# Reading an antibody interface on a Campylobacter chemotaxis protein

The binder, an antibody Fv, covers a largely helical surface of a chemotaxis protein from an unclassified Campylobacter, where charged side chains surround exposed hydrophobic ones. All structures and binding effects here are computed predictions, not measurements.

Target sequence: MDNNLLQQNDEHIVRALEKINSAIKNFIDMSKDEPKFKEYYIELTSIGQEIFKLHEKFHSEFKELGDCKEKFYGKCDKTTLA

Starting design: VH: QVQLVQSGAEVKKPGASVKVSCKASGYNFTSYDISWVRQAPGQGLEWMGVIKKGGSTDYAQKLQGRVTMTTDTSTSTAYMELRSLRSDDTAVYYCARIRPLRMDVWGQGTTVTVSS VL: DIQMTQSPSSLSASVGDRVTITCRASEDIAFFVSWYQQKPGKAPKLLIYALNFLQTGVPSRFSGSGSGTDFTLTISSLQPEDFATYYCQQDLSGYTFGQGTKLEIK

Numbering runs sequentially along each chain, rather than by an antibody scheme. Each mutant is compared with the baseline, the best design so far.

## The central contacts and their surroundings

Q: Is heavy Leu101→Tyr/light Phe31→Trp/light Ser93→Asp predicted to help or harm binding?

A: It helps, and becomes the baseline. Heavy Tyr101 keeps leucine's contacts with target Asn21 and Phe52 and adds a hydrogen bond to Asn21. Light Trp31 trades target Ile24 for Gly48 while staying against Thr45, Gln49 and Phe52, and light Asp93 reaches target Lys25. The binder also repositions, and no replacement can take sole credit.

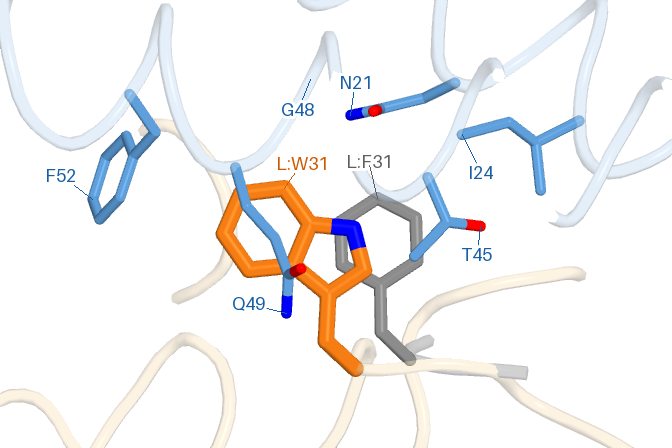
Light Phe31→Trp near target Ile24, Thr45, Gly48 and Phe52, with the old side chain gray, the new one orange and target residues blue. In every panel, a dashed line is a polar contact in that particular model; some don't hold up in repeat predictions, and the text doesn't count them.

Q: Which is expected to bind more tightly, heavy Arg102→Trp/light Trp31→Phe/light Tyr49→Arg or the baseline?

A: The baseline. The mutant cannot be placed reliably, so its contacts are unknown. Light Trp31 and Tyr49 both lie against target Phe52 in the baseline, and disturbing that aromatic cover may be costly.

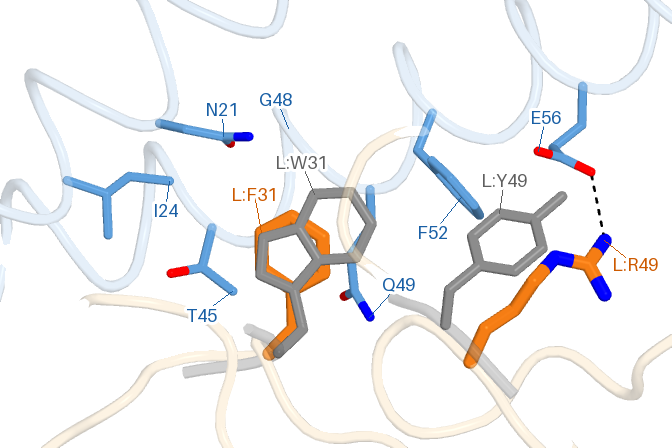
Light Trp31→Phe/light Tyr49→Arg with target Gln49, Phe52 and Glu56.

Q: How does heavy Ser31→Asp/heavy Tyr32→Val/light Asp93→Glu alter predicted recognition?

A: It is essentially unchanged, and the baseline stays. Neither heavy position holds a stable contact before or after. Light Glu93 still meets target Lys25, but the longer acid also approaches the like-charged target Asp29.

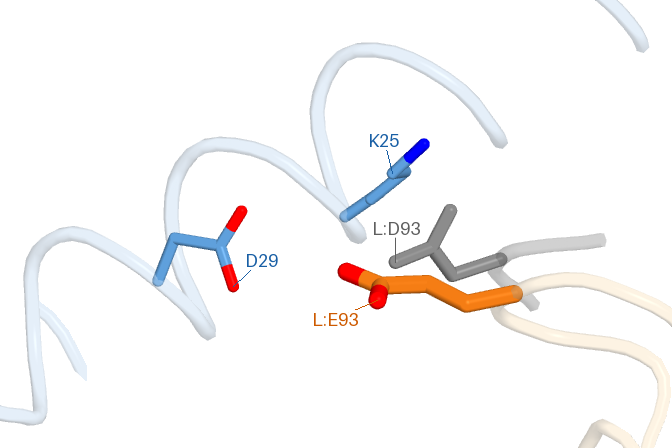
Light Asp93→Glu beside target Lys25 and Asp29.

Q: What does heavy Lys53→Ser/light Ala30→Thr do to modelled affinity?

A: Affinity increases, and both replacements are kept. Heavy 53 exchanges a salt bridge with target Glu18 for a hydrogen bond to Arg15. Light 30, which only grazed target Thr45, now rests against Tyr41. As the binder resettles, heavy Arg99 gains a salt bridge with target Glu56 and contact with His59, so the benefit may be partly indirect.

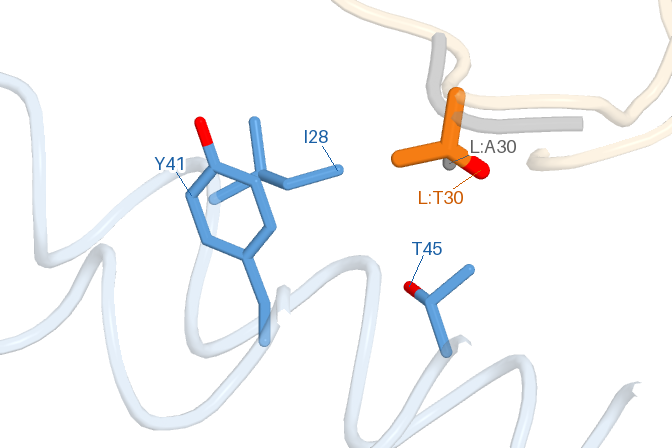
Light Ala30→Thr among target Ile28, Tyr41 and Thr45.

## The light-chain loops and the heavy-chain edge

Q: Is a gain, a loss or no change predicted from light Thr30→Ser?

A: A loss, so threonine stays. Serine hydrogen-bonds to target Thr45 but leaves Tyr41, and heavy Arg99 loses its new contacts with target Glu56 and His59. Threonine's extra methyl group probably helps seat the binder.

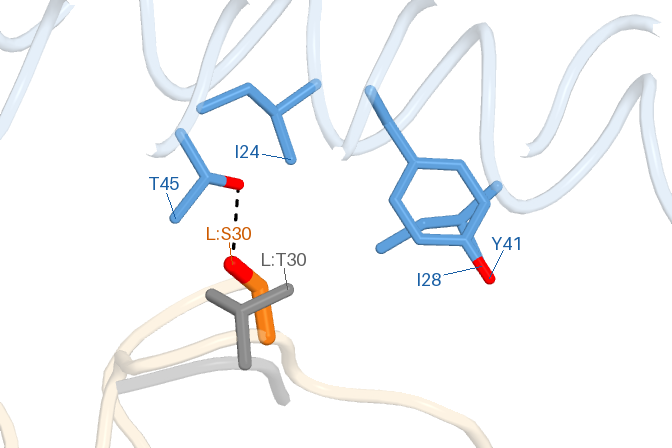
Light Thr30→Ser near target Tyr41 and Thr45.

Q: Should light Asp91→Ser help or harm modelled binding?

A: It helps, and joins the baseline. The aspartate has no stable target partner, and serine merely brushes target Asn21. Contacts explain little here, though removing an unpaired charge near the interface may lower the cost of shedding water.

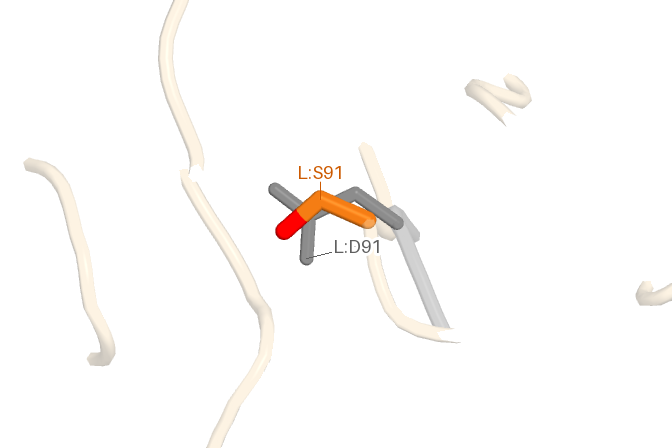
Light Asp91→Ser, with no target residue close enough to draw.

Q: Between heavy Gly26→Arg/heavy Tyr27→Arg/light Tyr49→Phe and the baseline, which is the tighter predicted binder?

A: The baseline, which is retained. Heavy 26 swaps a glancing contact with target Asp67 for one with Thr80, and heavy 27 stays unengaged, so neither arginine finds a salt bridge. Light Phe49 preserves the contact with target Phe52, while heavy Lys52 stops resting against target Arg15. No single cause stands out.

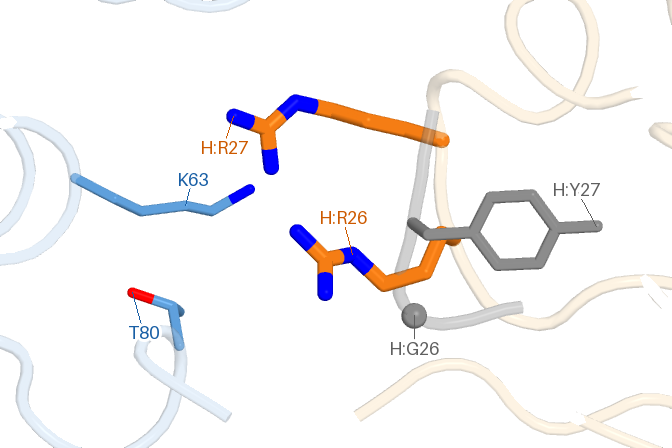
Heavy Gly26→Arg/heavy Tyr27→Arg with target Lys63 and Thr80, the old binder overlaid on the new pose.

Q: How does light Phe32→Pro change recognition in the model?

A: Recognition improves, and proline is carried forward. Phenylalanine lies against target Asn21 and Ile24, whereas proline makes no lasting contact, so contacts do not explain the result. Proline restricts the backbone and might favor a useful loop shape.

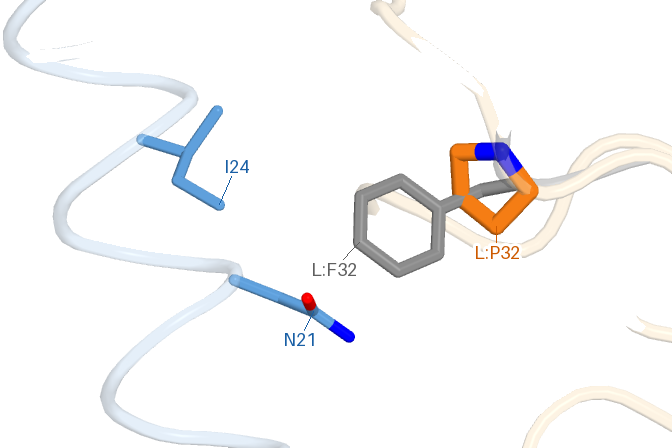
Light Phe32→Pro opposite target Asn21 and Ile24.

Q: What effect on affinity is expected from heavy Ser31→Val?

A: Nothing discernible, so serine stays. In the current baseline it hydrogen-bonds to target Lys63; valine instead leans on target Gln7. Heavy Asn28 loses its hydrogen bond to Gln7, while heavy Gly26 gains a backbone bond to target Cys68. These exchanges may cancel.

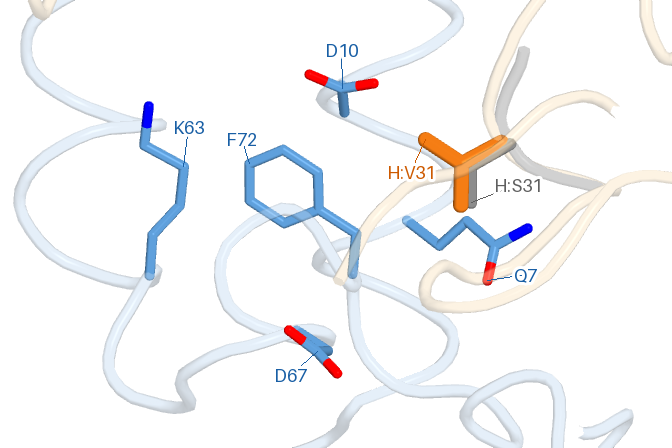
Heavy Ser31→Val near target Gln7, Lys63 and Asp67.

## Around target Phe52

Q: Gain, loss or no change in predicted binding from light Phe53→Tyr?

A: No real change, and phenylalanine remains. Both rings contact target Phe52. Tyrosine drops the contact with target Lys53, and its hydroxyl finds no target partner.

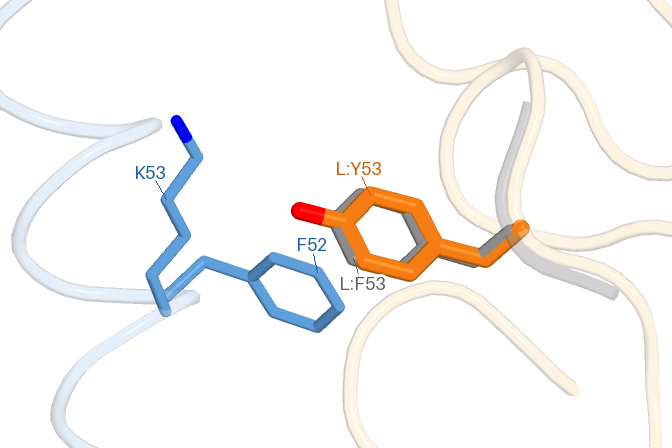
Light Phe53→Tyr beside target Phe52 and Lys53.

Q: Does heavy Tyr101→Val help or harm computed binding?

A: It harms it greatly and is discarded. Valine still touches target Phe52 but loses both the packing and the hydrogen bond with Asn21. The binder moves, and heavy Arg99 switches its salt bridge from target Glu56 to Asp10. Leucine and tyrosine both span Asn21 and Phe52, which suggests valine is too short.

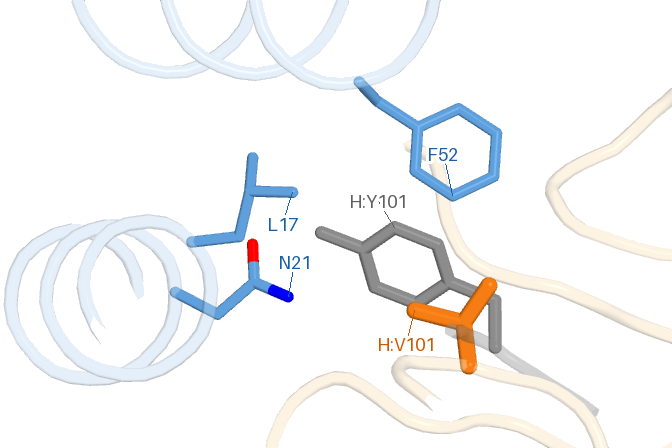
Heavy Tyr101→Val among target Leu17, Asn21 and Phe52.

## The polar contacts of the heavy chain

Q: Which should bind more tightly in the model, heavy Tyr27→Phe/heavy Asn28→Ser or the baseline?

A: Neither; they look equivalent, and the baseline stands. Heavy 27 leaves target Tyr73 and just skims Lys71. Heavy Ser28 still touches target Asp67, but lacks asparagine's hydrogen bonds to Gln7 and Asp67 and its contact with Phe72. A new hydrogen bond from heavy Tyr32 to target Asp67 may compensate.

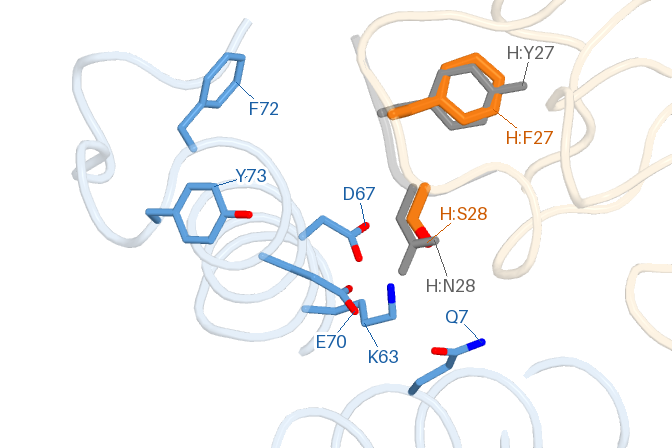
Heavy Tyr27→Phe/heavy Asn28→Ser near target Gln7, Asp67, Phe72 and Tyr73.

Q: How is heavy Asn28→Thr/heavy Asp33→His/heavy Arg99→Lys predicted to alter recognition?

A: Recognition worsens, and none is kept. Heavy Thr28 loses asparagine's hydrogen bonds. Heavy His33 hydrogen-bonds to target Glu18 but gives up a salt bridge with Arg15, and heavy Lys52 loses its bridge to Glu18. Heavy Lys99, though still positive, forfeits the bridge to target Glu56 and hardly reaches His59. Since losing the heavy Asn28 bonds was tolerated before, the broken charge pairs are likelier causes.

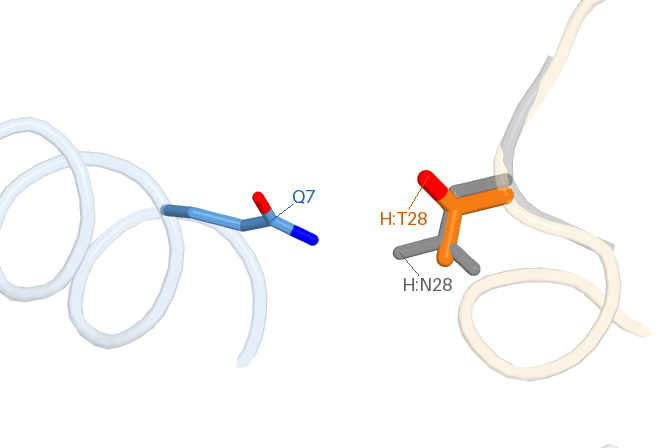
Heavy Asn28→Thr near target Gln7, with the old binder overlaid on the new pose.

Q: What happens to computed affinity with heavy Arg99→Thr/heavy Arg102→Val?

A: Affinity falls sharply, so both arginines stay. Each forms a salt bridge with target Glu56, and heavy Arg99 also hydrogen-bonds to and lies against target His59. The short, neutral replacements hold no stable contact. This acidic site appears to need long, positive side chains, although the arginines' shares cannot be separated.

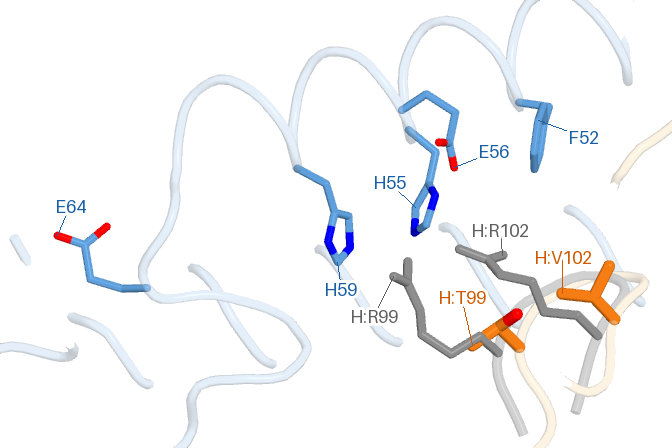
Heavy Arg99→Thr/heavy Arg102→Val facing target His55, Glu56 and His59.

Q: Does the model give a gain, a loss or no change for heavy Ser31→Thr?

A: No appreciable change, and serine is retained. Like valine, threonine exchanges the hydrogen bond to target Lys63 for contact with Gln7, and heavy Asn28 loses its bond to Gln7. The position seems tolerant.

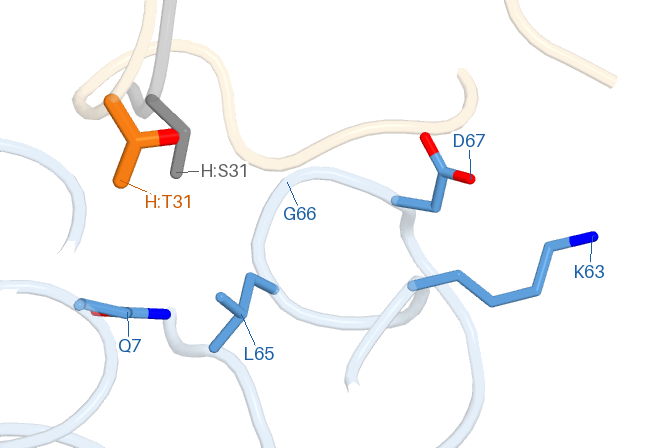
Heavy Ser31→Thr near target Gln7, Lys63 and Asp67.

## The whole interface

The best design carries heavy Lys53→Ser/Leu101→Tyr and light Ala30→Thr/Phe31→Trp/Phe32→Pro/Asp91→Ser/Ser93→Asp. It is predicted to bind far better than the start, with a confidently modelled interface.

Final design: VH: QVQLVQSGAEVKKPGASVKVSCKASGYNFTSYDISWVRQAPGQGLEWMGVIKSGGSTDYAQKLQGRVTMTTDTSTSTAYMELRSLRSDDTAVYYCARIRPYRMDVWGQGTTVTVSS VL: DIQMTQSPSSLSASVGDRVTITCRASEDITWPVSWYQQKPGKAPKLLIYALNFLQTGVPSRFSGSGSGTDFTLTISSLQPEDFATYYCQQSLDGYTFGQGTKLEIK

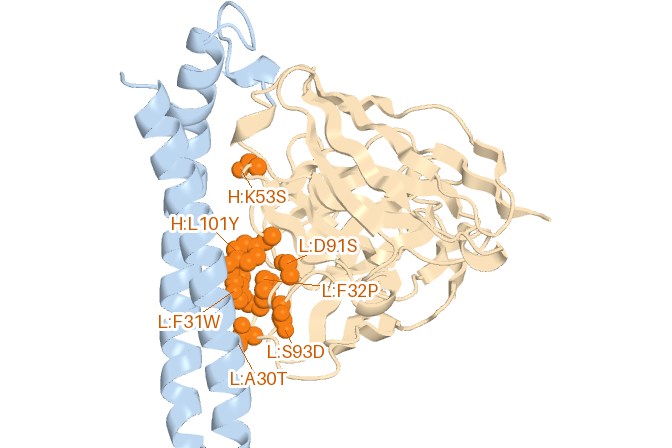
The final complex, with the target pale blue, the binder pale orange and side chains that differ from the start as orange spheres.

The predictions favor aromatic cover for target Phe52, supplied by heavy Tyr101 and light Trp31, Tyr49 and Phe53. Heavy 101 does best with a large side chain that also reaches target Asn21. Target Glu56 and His59 suit the arginine pair at heavy 99 and 102, and target Tyr41 suits threonine at light 30. Heavy Asp33 and Lys52 complement target Arg15 and Glu18, though neither was tested alone.

Light 91 favors serine over an unpaired acid, and light 32 favors proline despite its lack of contact. Heavy 31 and the conservative replacement at light 53 make little difference. The predictions argue against shortening heavy 101, trimming light 30 to serine, or stripping away the arginines that face target Glu56.